Nanobody variants against a GntR-family transcriptional regulator

The site on this GntR-family transcriptional regulator from Eubacteriales posed a mixed chemical problem. Its helices and loops placed hydrophobic side chains among acids, amides and histidines, so a binder had to cover nonpolar surface without depriving polar groups of partners. The binder was a 115-residue nanobody. All structures and outcomes were computed, and none was confirmed by experiment.

Target sequence: MFHIDNKSSKAIYEQITEQMKYHVLCGNLKPGDAIPSVRKLALDLNITPGTVAKVYQELEREGIIETIRGKGTFIAEKIELKPDEGKLSMVKKDLKSAILELKMMGYSKDDVTSLVKNLYKEMEV

Starting nanobody: QLQLVESGGGLVQAGGSMRLSCAASRNIVLAAVGWHRQAPGKQRELVAKIVFESTYYADSVKGRFTISRDNTKNTVYLQMNSLKVEDTAVYYCAAWTFFELGPYWGQGTQVTVSS

Computed backbone of the complex, before any changes:
């Protein structure tokens, strides 16, 4: 699977959720765009519909997608990108752990900063 | 490593049609896939892009070109109709996702439109 890492400790639904958020954040999926049904996406990815349903439930809870009865599922018309303080705390912990690992590998502050800049560049087209 | 192989290019008369194919070595269902083109002496430009059923087209090709995908074959197509001499270029397929560092590019296929 091009972007699902079966060797990752991360649950498959979490990996798909991140990929979907990435496409919305970078503008590949725009407000009002239709996305595949749970069944169709599950078939195309060769995974259970339950996994895809979990992804869609999470995205809908976060206000990223909307289901319109009789019409399908769509990227929400209005998405607010606001910090969640609980999520931020968790993300900070993960970032500190990554920085610790890099420092154990001999990366200086300047090396880590440069790495982050390169990652932003690589995430763009 | 993801590999992309373009095919279907060649010589065509103005007003004609041509279909380009981009075959991927792995599943591309969650990928963004795009066609870019580069005419001699010009910068490479995005022509069309697809994620799921969501499409984008450059203004210069709207109504003439159609991007589509066949997930069972891991292949993305660019159907080019009503071709113009100005469409002459090398056409490149590119694919990108969050989990891949940078886009992957094919080697390109030449499209030449003669008057």
């Amino acid at each position: 699977m091009f972007h699902i890492d079966n060797k990752s400790s991360k649950a498959i639904y979490e990996q798909i959720t991140e990929q979907m958020k990435y496409h919305v954040l970078c503008g590949n999926l725009k407000p009002g765009d239709a996305i595949p049904s749970v069944r169709k996406l599950a078939l195309d990815l060769n995974i259970t519909p339950g996994t895809v349903a979990k992804v869609y439930q999470e995205l809908e809870r976060e206000g990223i997608i909307e289901t319109i009865r009789g019409k399908g599922t769509f990227i929400a018309e209005k998405i607010e990108l606001k910090p969640d303080e609980g999520k931020l705390s968790m993300v900070k912990k993960d970032l500190k752990s990554a920085i610790l690992e890099l420092k154990m590998m001999g990366y200086s502050k300047d090396d880590v900063t440069s790495l982050v800049k390169n990652l932003y560049k690589e995430m763009e087209v | 490593q993801l590999q992309l192989v373009e095919s279907g290019g060649g010589l065509v008369q103005a007003g004609g049609s041509m279909r380009l194919s981009c075959a991927a070595s792995r599943n591309i269902v969650l990928a963004a896939v795009g066609w870019h083109r580069q005419a001699p002496g010009k910068q490479r430009e995005l022509v069309a892009k697809i994620v799921f059923e969501s499409t984008y087209y450059a203004d210069s090709v709207k109504g003439r070109f159609t991007i589509s995908r066949d997930n069972t074959k891991n292949t993305v197509y660019l159907q080019m109709n009503s071709l113009k001499v100005e469409d002459t270029a090398v056409y490149y397929c590119a694919a990108w996702t969050f989990f891949e560092l940078g886009p992957y590019w094919g080697q390109g296929t030449q499209v030449t439109v003669s008057s």

Numbering was sequential along each chain, with no antibody scheme. Each step mutated the best binder so far, the parent, and was compared with it. Mutations were carried forward only where stated.

1. L30A in CDR1 likely gave a far poorer binder than the parent. Leu30 had rested against target His3, Ile4, Ile16 and Leu45, and the alanine variant could not be placed reliably. A methyl group was presumably too small for this largely hydrophobic patch.

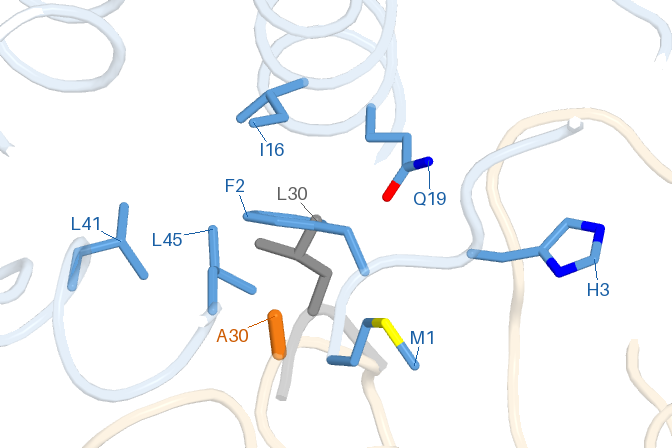
L30A, with the old side chain gray, the new one orange and target residues, including Ile16 and Leu45, blue. The close-ups each come from a single predicted structure, whose polar contacts are dashed; the text counts only contacts that most of the models share.

2. The predicted effect of F98Y/F99L in CDR3 was unfavorable for binding. Tyr98 hydrogen-bonded to target Glu18 but lost Phe98's backbone bond to Gln19 and its contact with Met123. Leu99 gave up Phe99's packing against target Gln15 and Glu18. Either mutation could have been responsible.

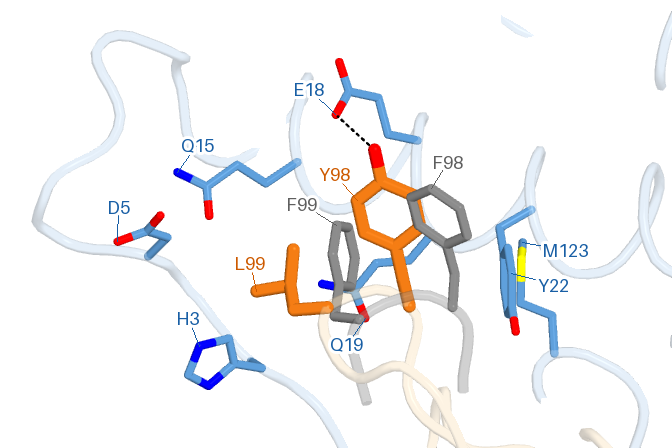
F98Y/F99L with target Gln15, Glu18, Gln19 and Tyr22.

3. According to the model, L101P in CDR3 increased binding, and it was carried forward. Leucine had grazed target Leu119 and Glu122, and proline grazed only Glu122, so the contacts did not explain the gain. Proline may have stiffened the loop in a useful shape.

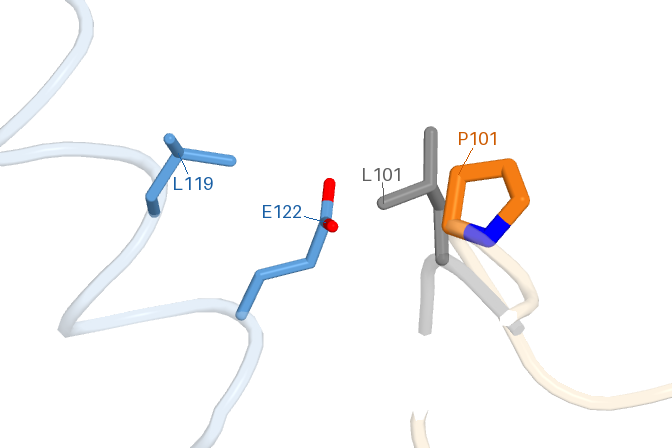
L101P with target Leu119 and Glu122.

4. With N27F/A32T in CDR1, the nanobody was predicted to bind far less readily. Phe27 lost Asn27's hydrogen bond to the backbone of target Asp44 and made only glancing contacts. Thr32 gained a bond to target Asn28, which apparently did not compensate.

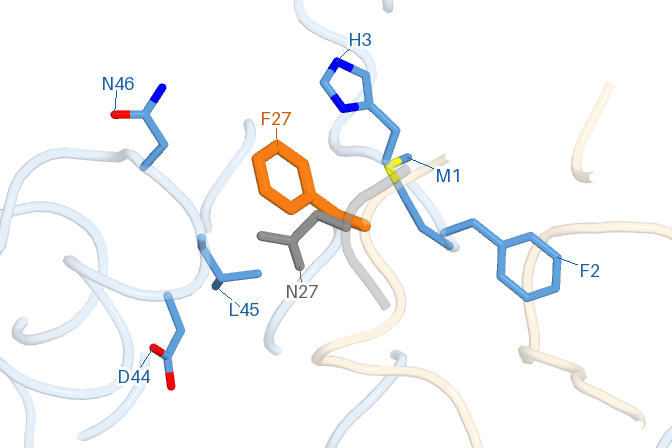
N27F with target Phe2, His3, Asp44 and Asn46.

5. Per the model, F52M/P101N probably left recognition intact, and the parent was retained. In CDR2, Met52 kept target Met20 and Pro36 while exchanging Leu29 and Ile35 for Leu41. Asn101, like proline, only brushed target Glu122. Another hydrophobic residue seemed tolerable at 52, although opposing effects could have cancelled.

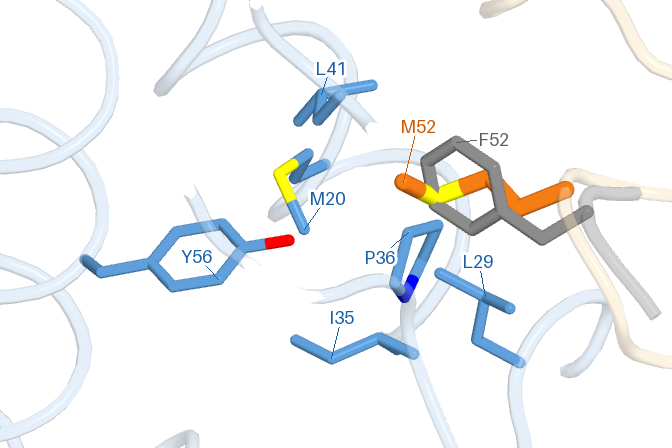
F52M with target Met20, Leu29, Pro36 and Leu41.

6. V29Y in CDR1 loosened the binder's predicted hold. Tyrosine kept valine's contacts with target Asp44 and Leu45, reached Leu41 and hydrogen-bonded to Asp44. These additions did not explain the decline, though the ring may have been awkward to accommodate.

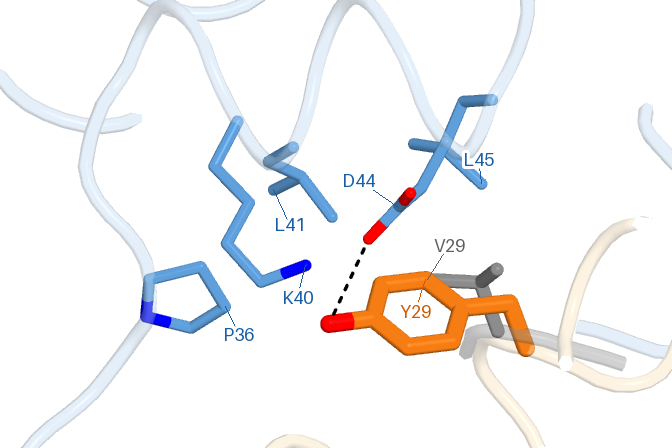
V29Y with target Leu41, Asp44 and Leu45.

7. S54V/T97K was predicted to give a far poorer binder. In CDR2, Val54 replaced serine's hydrogen bond to target Asp33 with packing against Asp33 and Ala34. In CDR3, Lys97 found no stable partner where threonine had skimmed target His3, Gln19 and Tyr22. The binder shifted, and its Phe98 lost the backbone bond to target Gln19. The two mutations' contributions remained unresolved.

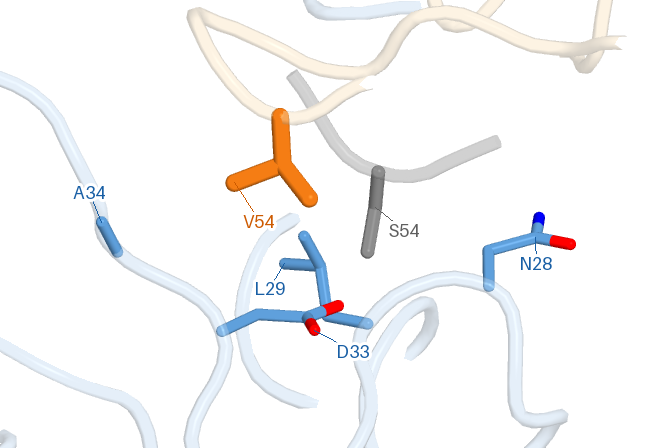
S54V with target Asn28, Asp33 and Ala34.

8. The computed effect of N27F alone was strongly unfavorable. The bond to target Asp44's backbone disappeared, the ring made no lasting contact, and the binder moved, separating its Leu30 from target Ile16 and His23. This mutation was therefore sufficient for a decline like that in step 4.

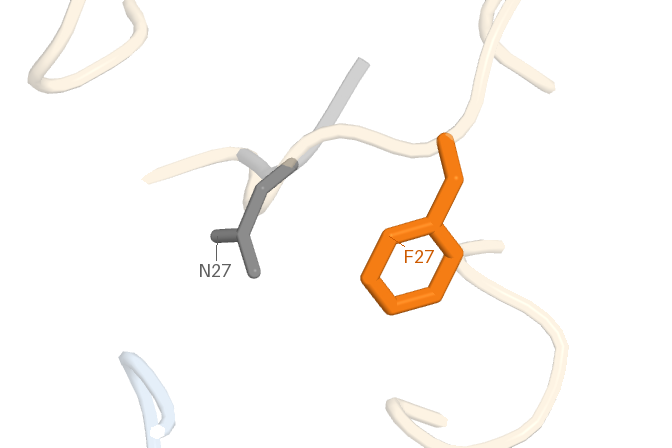
N27F, with the parent laid onto the variant's pose and no target residue near enough to draw.

9. According to the model, L30I greatly decreased binding. In the parent, Leu30 contacted target Ile16 and Leu45 while its backbone bonded to Gln19 and His23. The variant had no dependable binding orientation. Because the residues are isomers, this suggested that side-chain shape mattered beyond hydrophobicity.

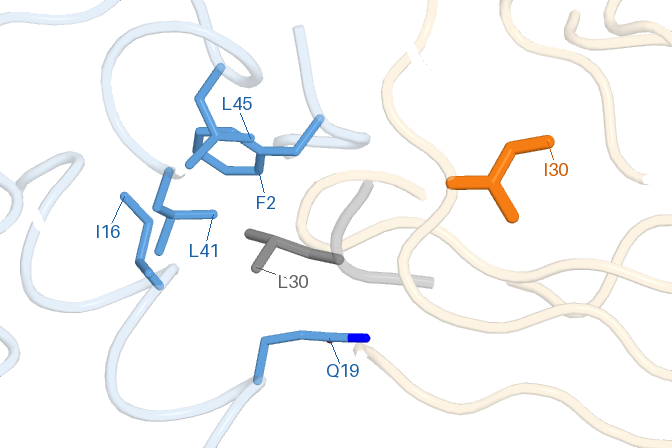
L30I laid onto the parent's pose, with target Ile16, Gln19 and Leu45.

10. Carrying L30F, the nanobody was expected to bind far less readily. The ring kept target Ile16 and Leu45 and also pressed against Gln19 and Met20, but binder residues 30 and 98 both lost their backbone bonds to Gln19. The extra bulk probably disturbed this polar anchor.

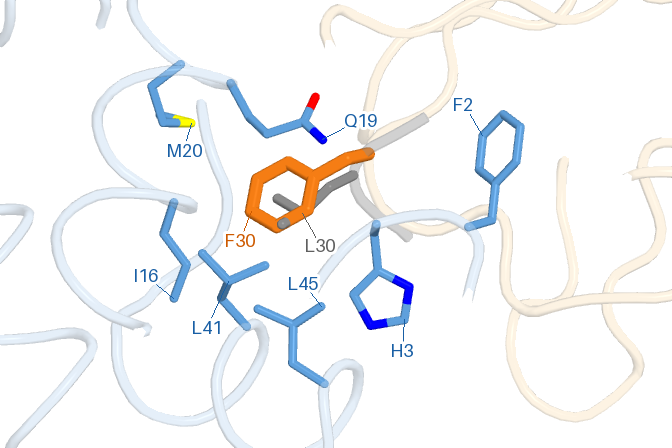
L30F with target Ile16, Gln19, Met20 and Leu45.

11. Per the model, F98Y probably impaired recognition. Tyrosine lay against target Glu18, Gln19 and Tyr22 as phenylalanine had, but the backbone hydrogen bond to Gln19 was missing. That loss, shared with step 2, was a plausible cause.

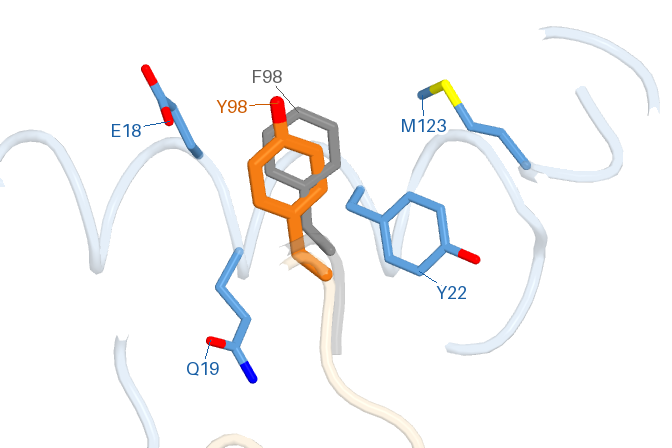
F98Y with target Glu18, Gln19, Tyr22 and Met123.

12. N27L made the predicted hold much looser. Leucine is close to asparagine in size but lacks the amide that could bond to target Asp44's backbone, and no trustworthy complex emerged. The position appeared to need polarity as well as compactness.

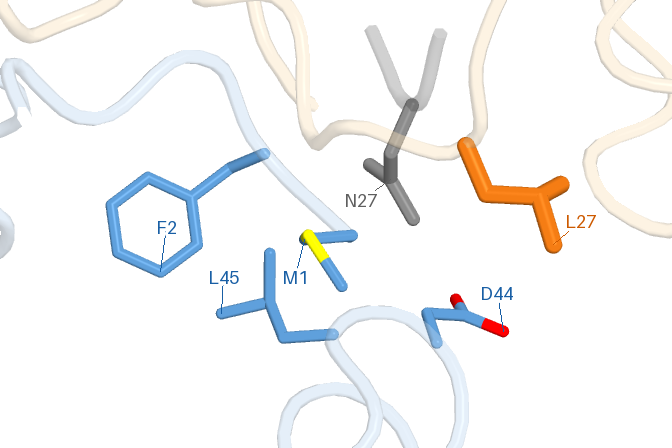
N27L laid onto the parent's pose, with target Phe2, Asp44 and Leu45.

13. L30N was predicted to yield a far poorer binder. Its placement was uncertain, so new contacts could not be assigned. An amide was presumably costly to bury where leucine had met target Ile16 and Leu45.

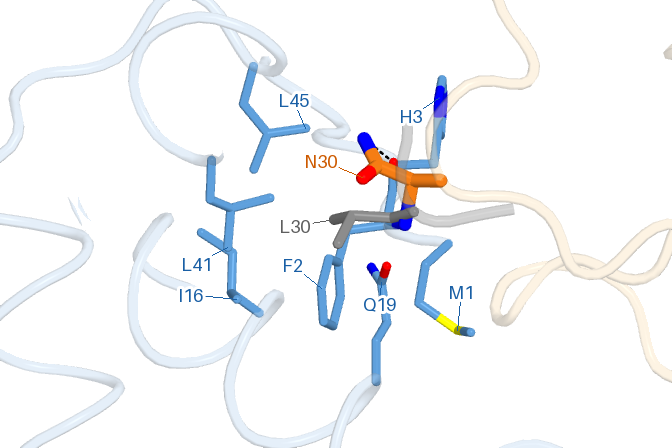
L30N with target Ile16, Gln19 and Leu45.

14. The modelled effect of N27Y was strongly unfavorable for binding. The variant settled into no reliable arrangement on the target. Tyrosine can donate a hydrogen bond, but its hydroxyl probably lay too far out to reproduce Asn27's link to target Asp44.

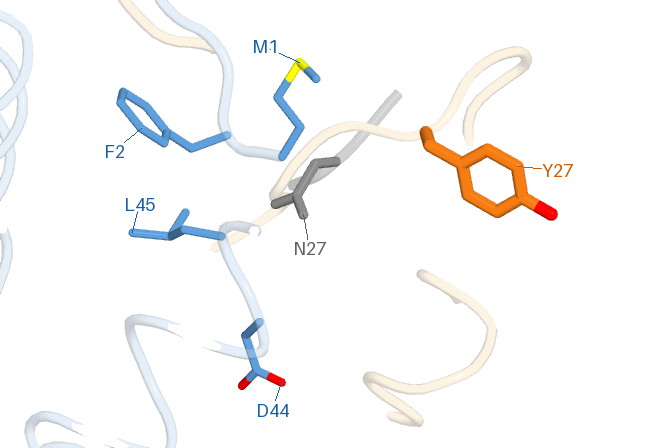
N27Y laid onto the parent's pose, with target Phe2, Asp44 and Leu45.

15. According to the model, V51L/T97D increased binding, and both mutations were carried forward. In CDR2, Leu51 kept valine's contacts with target His23 and Leu29 but left Asn28, which binder Ala32 and Ser54 engaged. Unlike the loosely placed threonine, Asp97 packed against target Met1 and Gln19 and hydrogen-bonded to Gln19. That bond may have helped, but neither mutation was tested alone.

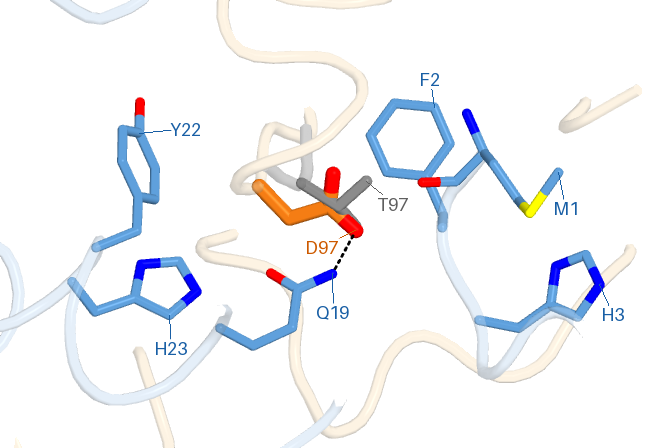
T97D with target Met1, His3 and Gln19.

16. With G102S in CDR3, the nanobody was predicted to bind about as before, and the parent was retained. Neither glycine nor serine touched the target consistently, which fitted the lack of effect.

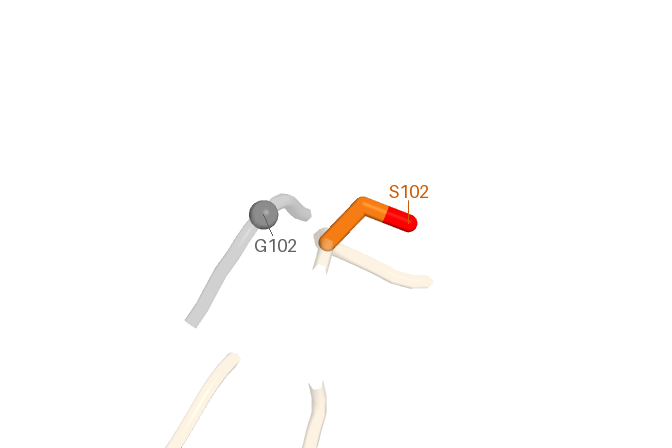
G102S, with no target residue near enough to draw.

17. Per the model, F98Y on the current parent probably enhanced recognition, and it was kept. Tyr98 preserved phenylalanine's contacts with target Glu18, Gln19, Tyr22 and Met123 and, unlike in step 11, the backbone bond to Gln19. Binder Asn27 and Leu30 gained contact with target Phe2, and binder Phe99 with target Ile4. The two parents differed only by V51L/T97D, so neighboring Asp97 may have steadied the loop against target Gln19.

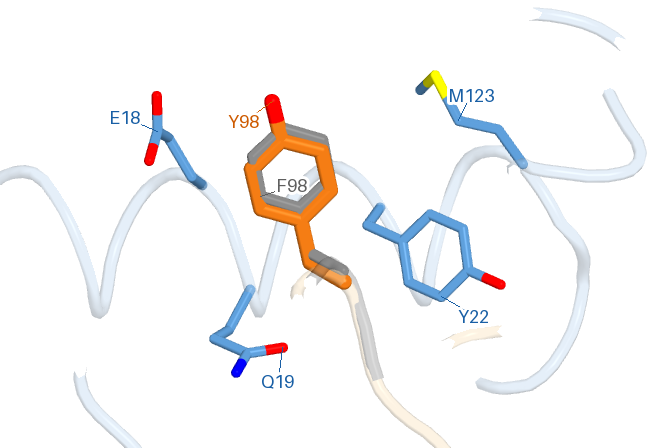
F98Y with target Glu18, Gln19, Tyr22 and Met123.

The best design came from step 17 and carried V51L/T97D/F98Y/L101P. It was predicted to bind far better than the starting nanobody, and its interface was modelled with confidence.

Final nanobody: QLQLVESGGGLVQAGGSMRLSCAASRNIVLAAVGWHRQAPGKQRELVAKILFESTYYADSVKGRFTISRDNTKNTVYLQMNSLKVEDTAVYYCAAWDYFEPGPYWGQGTQVTVSS

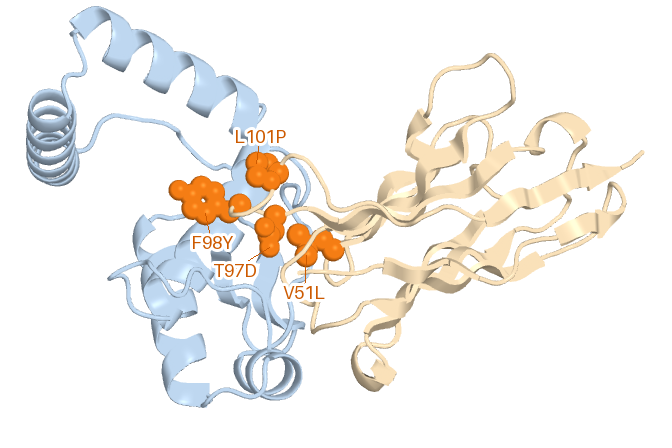
The final complex, with the target pale blue, the binder pale orange and side chains differing from the start as orange spheres.

The predictions most clearly favored a precise fit in CDR1: leucine at 30 against target Ile16 and Leu45, asparagine at 27 bonding to the Asp44 backbone, and compact valine over tyrosine at 29. In CDR2, the preferred design set hydrophobic Leu51 and Phe52 against target His23, Leu29, Met20 and Pro36, with small, polar Ser54 bonding to target Asp33. In CDR3, it used Asp97 as a hydrogen-bond partner for target His3 and Gln19, aromatic rings at 98 and 99 along the Gln19 helix, and proline at 101 near the edge.

The predictions disfavored smaller, larger, beta-branched or polar replacements at binder position 30, and aliphatic or aromatic ones at 27. They also disfavored every variant seen to lose the backbone bond from binder residue 98 to target Gln19, and preferred tyrosine at 98 only where that bond survived.